# Swap by swap: a minibinder for a Vibrio transcriptional regulator

The target is a helix-turn-helix transcriptional regulator from the Vibrio harveyi group.

Target sequence: MLENYPQKTILDFVSMEEMQSLFGSRRSIYDQIQDGRLPKPLNPYGNRRMWPKSEILELQRAILLGYTKPQIKELVVELTAKRKELAESLVSPQEQKTELAK

Starting binder sequence: SMRERVLEEALRALRSLVPNYEPGSGFMENFMPALVRIFKRNGVSLEQADYIIDMLADKVSALDQALAEGDKKKIEKRMKEVEDLLRKLIGQLN

This is the structural model for those sequences.
């Protein structure tokens, strides 16, 4: 078992350019998103598409395990639905201020 | 012709999606897949589709940003830029 480091509170993201090296051309990525085989990106800045790295790692794991196309689609639904849970696992600045003020 | 039908369908998709934009929806993530589908059903080669999608990316992203900001003058400008680029790129299909 690998030991966890303090960096668990900082998420890594995968850019559109990195996605292209992993999943194919920009056209292919949009095709896979439409077909439900890739999750939609986040776009927090309006001009920078990105995906949580954990989602991409889960997809790579599924591919290595031989998931079928329907299984990949179900995984994508689960990954998208879990984005709120992922956000709630992080300590917010508001929660941090509340703890310090005690 | 294939060229004319692809352009008509692409412009129709653009003109349908812009007025129906919902904040937070990601315009680019709705329009680009629609465009890919149009290319696929009309027999546009994967190589040509790759090229056109790549060449459109910046202009469609700029339109997406204008829509998210709600700036009517920018939206009109960016929409014309996307339309002009679609006409140029699709007009070059064989």

Binding has not been measured, and every structure and outcome here is a computed prediction.

## Leu46 to Lys

Q: Leu46, in the binder's third helix, rests against target Arg27. Is the Leu46 to Lys candidate predicted to bind more tightly than the starting design?

A: No, predicted binding is essentially unchanged. Lysine also lies against Arg27, its long carbon chain probably standing in for leucine. The starting design remains the reference, the best design so far and the base for the next swap.

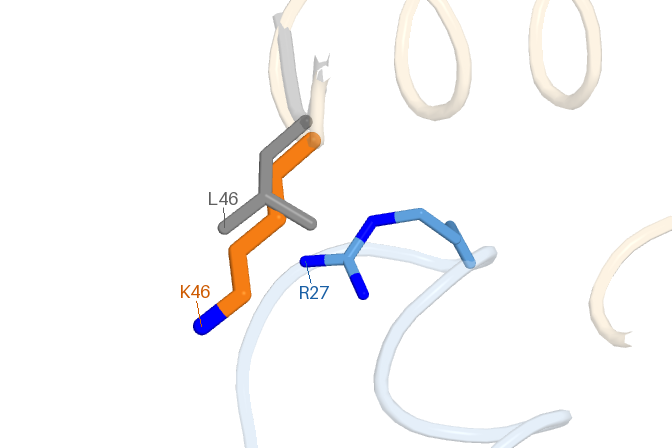
Binder Leu46 to Lys beside target Arg27, with the old side chain in gray, the new one in orange and the target's residue in blue. These views use one predicted model apiece and draw its polar contacts as dashes; some don't hold up in repeat predictions, and the text doesn't count them.

## Leu46 to Pro and Asp50 to Gly

Q: Binder Leu46 and Asp50 both touch target Arg27, and Asp50 also forms a salt bridge with it and a hydrogen bond to target Ser25. Will Leu46 to Pro with Asp50 to Gly let the binder engage more strongly in the model?

A: No, less strongly, so the reference stays. Pro46 makes a backbone hydrogen bond to Arg27, but Gly50 hardly reaches it. Hydrogen bonds appear from binder Asn30 to target Lys40 and from binder Ser61 to target Arg49. Losing the aspartate's contacts could explain the predicted drop, though neither swap is tested alone.

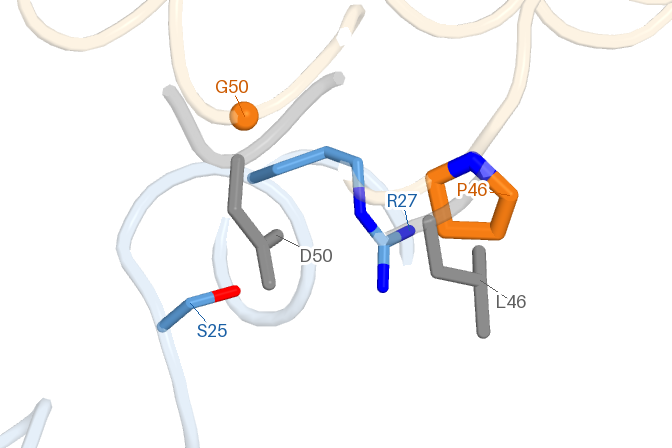
Binder Leu46 to Pro and Asp50 to Gly, with target Ser25 and Arg27.

## Pro33 to Asn

Q: Pro33, in the binder's second helix, sits against target Tyr30 and Gln34. What happens to predicted affinity when Pro33 to Asn is introduced?

A: Predicted affinity falls sharply, and the swap is dropped. The model cannot place this binder reliably, so there are no contacts to interpret. Asparagine may be too large or too polar for this spot.

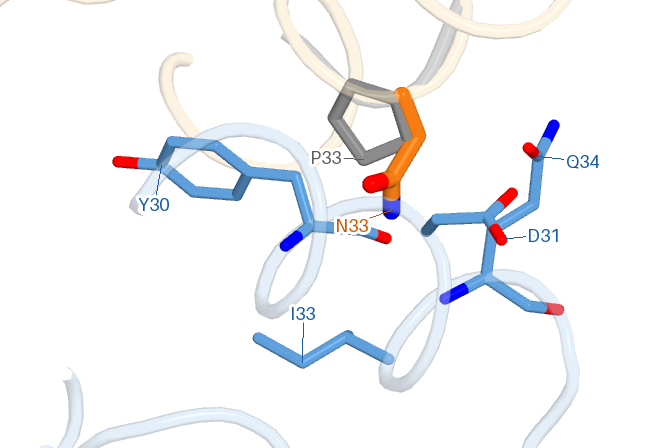
Binder Pro33 to Asn, laid onto the earlier design's pose, with target Tyr30, Asp31, Ile33 and Gln34.

## Val36 to Thr

Q: Binder Val36, in the second helix, contacts target Arg27 and Asp31. Should Val36 to Thr count as a predicted gain in binding?

A: No, it is predicted to be neutral, and valine stays. Threonine keeps both contacts, probably because its shape is similar. Elsewhere, binder Glu29, Arg37 and Gln65 gain contacts with target Tyr30, Gln34 and Gly46, respectively. Binder Lys40 loses its salt bridge to target Asp31, while binder Leu46 and Ala49 part from target Arg27.

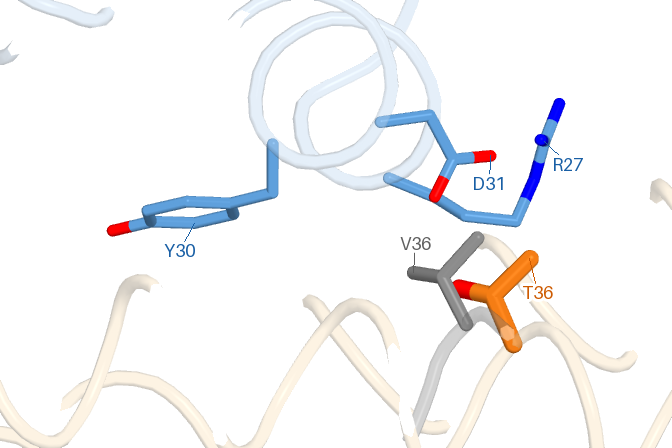
Binder Val36 to Thr, with target Arg27, Tyr30 and Asp31.

## Arg37 to Gln

Q: Binder Arg37, in the second helix, only grazes target Gln34. Is the Arg37 to Gln candidate predicted to bind more tightly than the reference?

A: Yes, it binds more tightly in the model and becomes the reference. Gln37 settles against Gln34. A shorter, neutral side chain may fit better here, and shedding a positive charge may suit this arginine-rich face of the target.

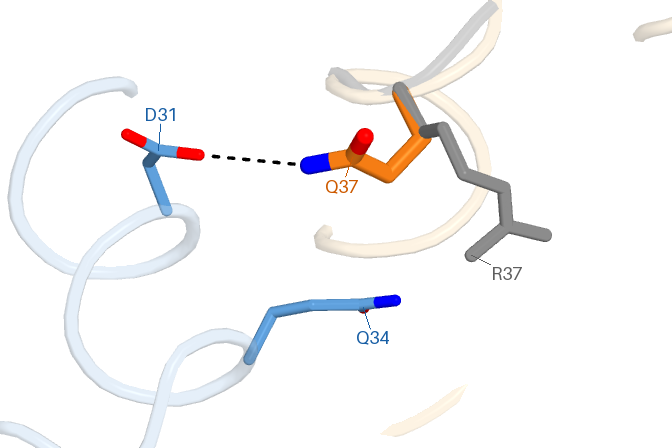
Binder Arg37 to Gln, with target Asp31 and Gln34.

## Leu46 to Lys, alongside Gln37

Q: Binder Leu46 still leans on target Arg27. With Gln37 in place, will Leu46 to Lys strengthen the modelled engagement?

A: No, the binder is predicted to engage about as strongly, and leucine stays. Lysine again preserves the Arg27 contact, with no apparent net cost from the like charges.

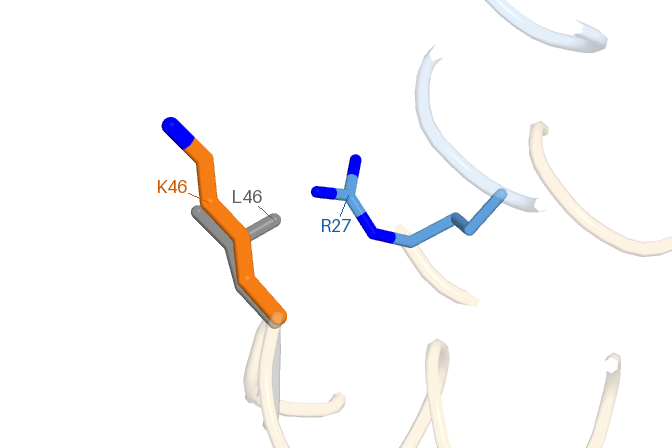
Binder Leu46 to Lys next to target Arg27.

## Pro33 to Gly and Ser61 to Glu

Q: Binder Pro33 touches target Tyr30 and Gln34, while binder Ser61, in the third helix, hydrogen bonds to target Arg49. What happens to predicted affinity with Pro33 to Gly and Ser61 to Glu together?

A: Predicted affinity rises sharply, and this candidate becomes the reference. Glu61 forms a salt bridge with Arg49 and rests against target Asn47, while Gly33 only brushes Tyr30 and Gln34. Binder Glu29 gains contacts with target Tyr30 and Ile33, and binder Ser25 gains a backbone hydrogen bond to target Lys40.

The new charge pair may help, and glycine may let the helix settle where asparagine would crowd it. Because the swaps arrive together, neither can take the credit.

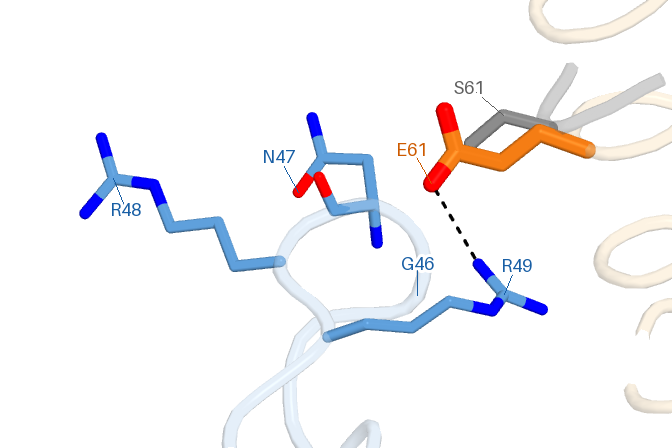
Binder Ser61 to Glu, with target Gly46, Asn47, Arg48 and Arg49.

## Met28 to Ala

Q: Binder Met28, in the second helix, lies against target Tyr30 and Arg49. Should Met28 to Ala be considered a predicted gain in binding?

A: No, the computed effect is neutral, and methionine stays. Alanine scarcely reaches either residue, suggesting that this packing is dispensable. Binder Glu61 also loses its contact with target Asn47 and gains a salt bridge to target Arg26, which may compensate.

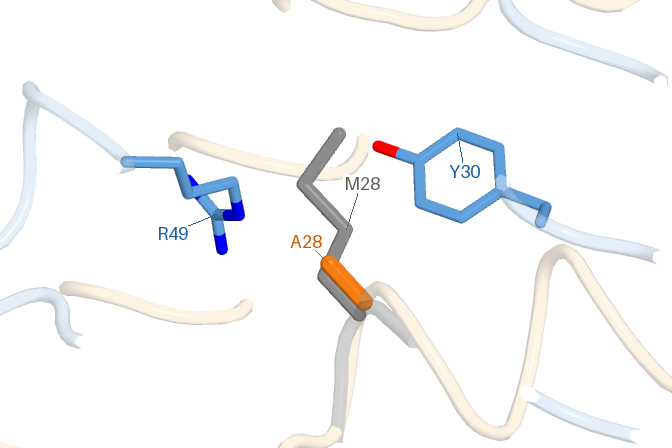
Binder Met28 to Ala, with target Tyr30 and Arg49.

## Met32 to Ala

Q: One helical turn along, binder Met32 also presses on target Tyr30. Is the Met32 to Ala candidate expected to bind more tightly than the reference?

A: No, predicted binding is much weaker, and the swap is discarded. Alanine still touches Tyr30, and binder Glu61 loses its contact with target Asn47. These changes hardly explain so large a fall. Methionine may cover the aromatic ring more fully or support the binder's own fold.

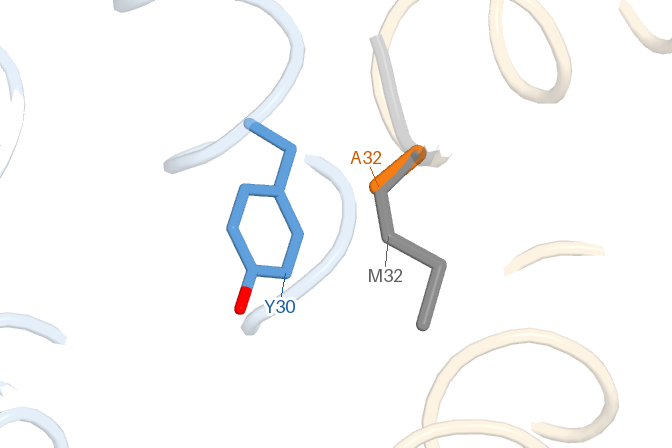
Binder Met32 to Ala, with target Tyr30.

## Ala34 to Leu

Q: Binder Ala34, in the second helix, has no consistent contact with the target. Will Ala34 to Leu let the binder engage more strongly in the model?

A: No, modelled engagement is about as strong, so the reference stands. Leucine merely skims target Gln34, probably too peripheral a position for its bulk to help.

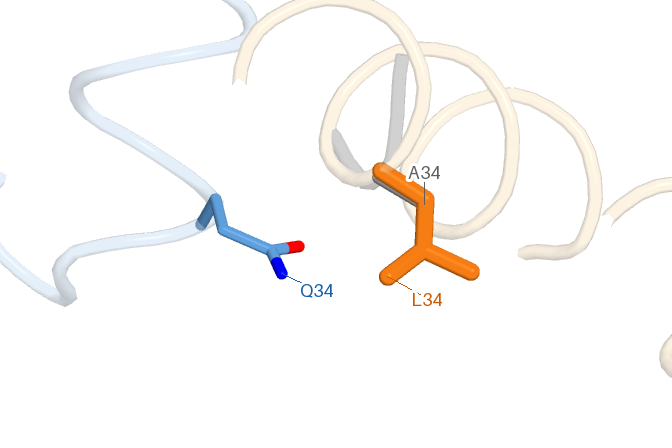
Binder Ala34 to Leu, with target Gln34.

## Asp64 to Glu

Q: Binder Asp64, in the third helix, forms a salt bridge with target Arg49. What does Asp64 to Glu do to predicted affinity?

A: Predicted affinity holds steady, and aspartate stays. The longer glutamate keeps the bridge and adds a hydrogen bond to target Asn43. Charge seems to matter more here than reach.

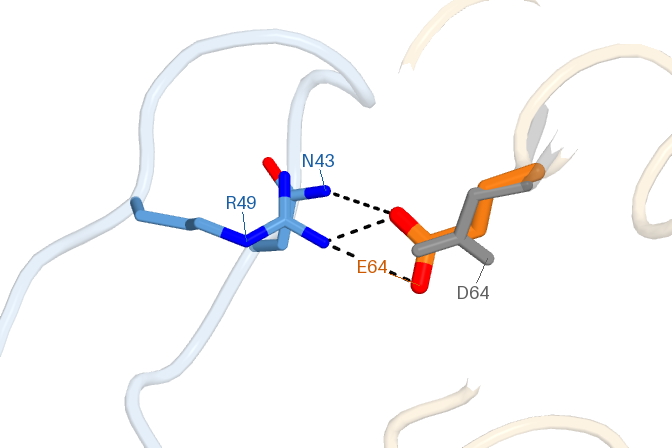
Binder Asp64 to Glu, with target Asn43 and Arg49.

## Glu29 to Phe

Q: Binder Glu29, in the second helix, nestles among target Tyr30, Ile33, Lys40, Pro41 and Arg49, forming a salt bridge with the last. Should Glu29 to Phe count as a predicted gain in binding?

A: No, it brings a large predicted loss and is set aside. Phenylalanine touches target Ile33, Gln34 and Lys40 but gives up Tyr30, Pro41 and Arg49. Binder Met28 also comes away from Tyr30. A bulky, uncharged ring probably cannot replace glutamate's fit and charge pairing.

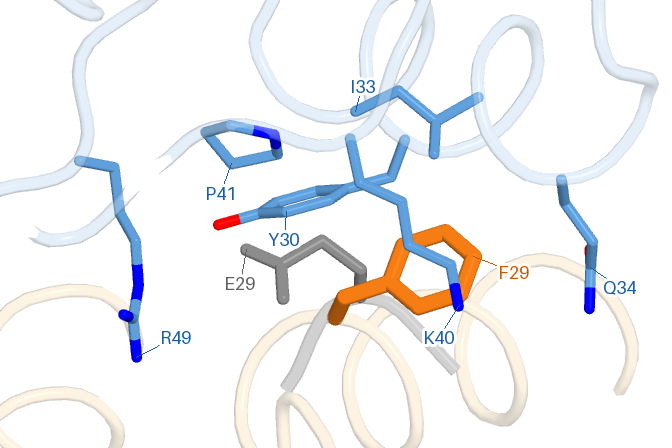
Binder Glu29 to Phe, with target Tyr30, Ile33, Gln34, Lys40, Pro41 and Arg49.

## Glu29 to Arg and Ile53 to Asp

Q: Binder Glu29 pairs with target Arg49, and binder Ile53, in the third helix, lies against target Arg26, Arg27 and Tyr30. Is a candidate with Glu29 to Arg and Ile53 to Asp predicted to bind more tightly?

A: No, predicted binding is far weaker, with no dependable arrangement of the complex, and the reference stays. Arg29 could repel Arg49, and Asp53 could bury a charge where hydrophobic packing is needed. Either or both may be responsible.

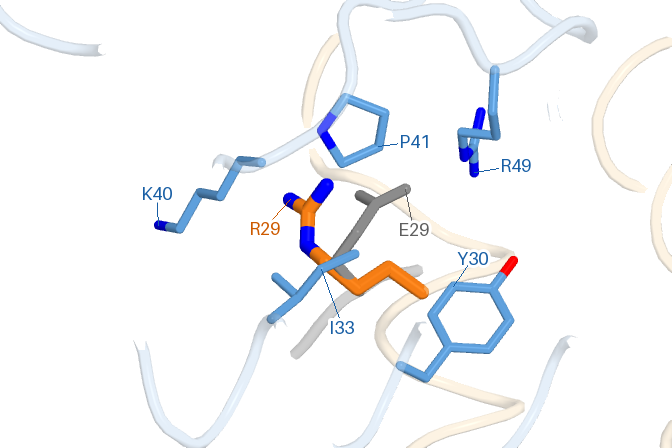
Binder Glu29 to Arg, with target Tyr30, Ile33, Lys40, Pro41 and Arg49.

## Val36 to His and Ala49 to Gln

Q: Binder Val36 touches target Arg27 and Asp31, and binder Ala49 meets that same arginine from the third helix. Will Val36 to His with Ala49 to Gln strengthen the modelled engagement?

A: No, the binder is predicted to engage far less strongly, and neither swap is kept. Its position on the target becomes uncertain. Since threonine is tolerated at position 36, crowding by the larger side chains is plausible, though their effects cannot be separated.

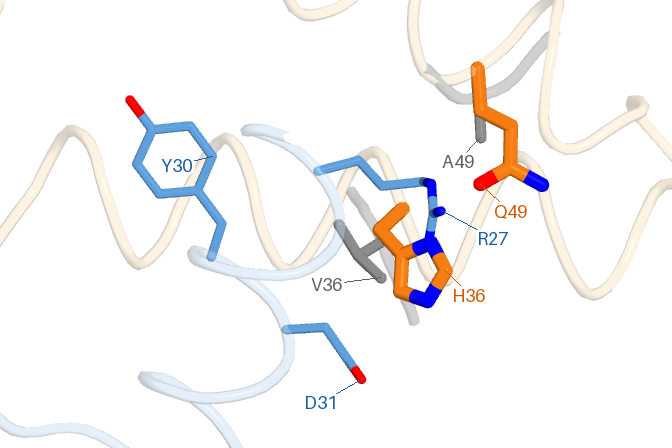
Binder Val36 to His and Ala49 to Gln, with target Arg27, Tyr30 and Asp31.

## Leu46 to Ala

Q: Binder Leu46 lies alongside target Arg27. What happens to predicted affinity with Leu46 to Ala?

A: Predicted affinity holds steady, and the reference is retained. Alanine all but loses the contact. Together with the lysine candidates, this suggests that the side chain here contributes little.

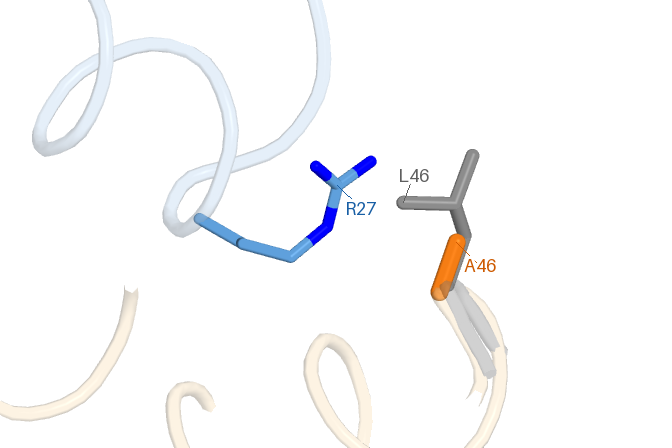
Binder Leu46 to Ala, with target Arg27.

## Ser25 to Asp and Asp50 to Pro

Q: Binder Ser25, in a loop, makes a backbone hydrogen bond to target Lys40, while binder Asp50 holds target Ser25 and Arg27. Should Ser25 to Asp with Asp50 to Pro be considered a predicted gain in binding?

A: No, the predicted loss is large, and both swaps are dropped. The model finds no trustworthy placement. Proline removes the acidic group and may distort the third helix, but the loop swap could also contribute.

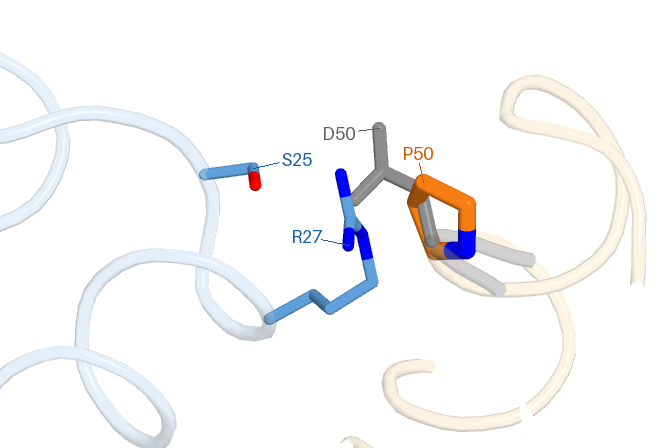
Binder Asp50 to Pro, with target Ser25 and Arg27.

## The resulting design

The best design carries Pro33 to Gly, Arg37 to Gln and Ser61 to Glu. It is predicted to bind far better than the starting design, with a confidently modelled interface.

Final sequence: SMRERVLEEALRALRSLVPNYEPGSGFMENFMGALVQIFKRNGVSLEQADYIIDMLADKVEALDQALAEGDKKKIEKRMKEVEDLLRKLIGQLN

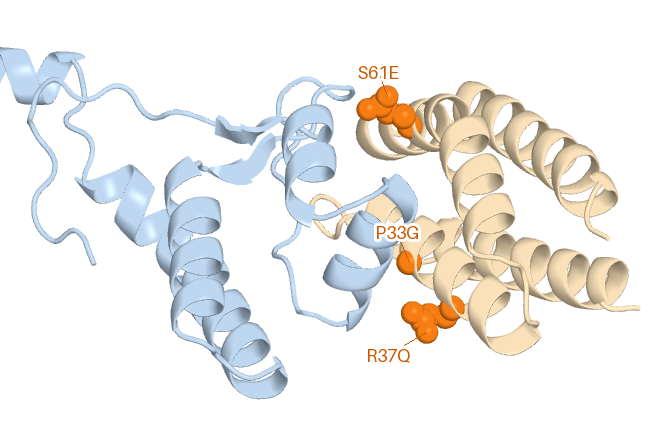
The whole final complex, with the target in pale blue, the binder in pale orange and side chains that differ from the start as orange spheres.

## What this target wants from a binder

The predictions favor acidic side chains facing the target's arginines. Binder Glu29, Glu61 and Asp64 pair with target Arg49, binder Asp50 with target Arg27, and binder Asp54 with target Arg26. Either acid serves at position 64. Binder Lys40 supplies the opposite charge for target Asp31.

They also favor hydrophobic packing on target Tyr30 from binder Met32 and Ile53, and compact residues at binder positions 36 and 49 beside target Arg27. Glutamine is preferred to arginine at binder position 37, where it hydrogen bonds to target Asp31 in the final model. Glycine suits binder position 33, at least alongside Glu61, while positions 28, 34 and 46 tolerate the single swaps tried.

In the binder, the predictions argue against asparagine at 33, alanine at 32 and phenylalanine at 29. With less certainty, because the evidence comes from paired swaps, they also discourage reversing the charge at 29, adding a charge at 53, enlarging 36 and 49, or giving up Asp50.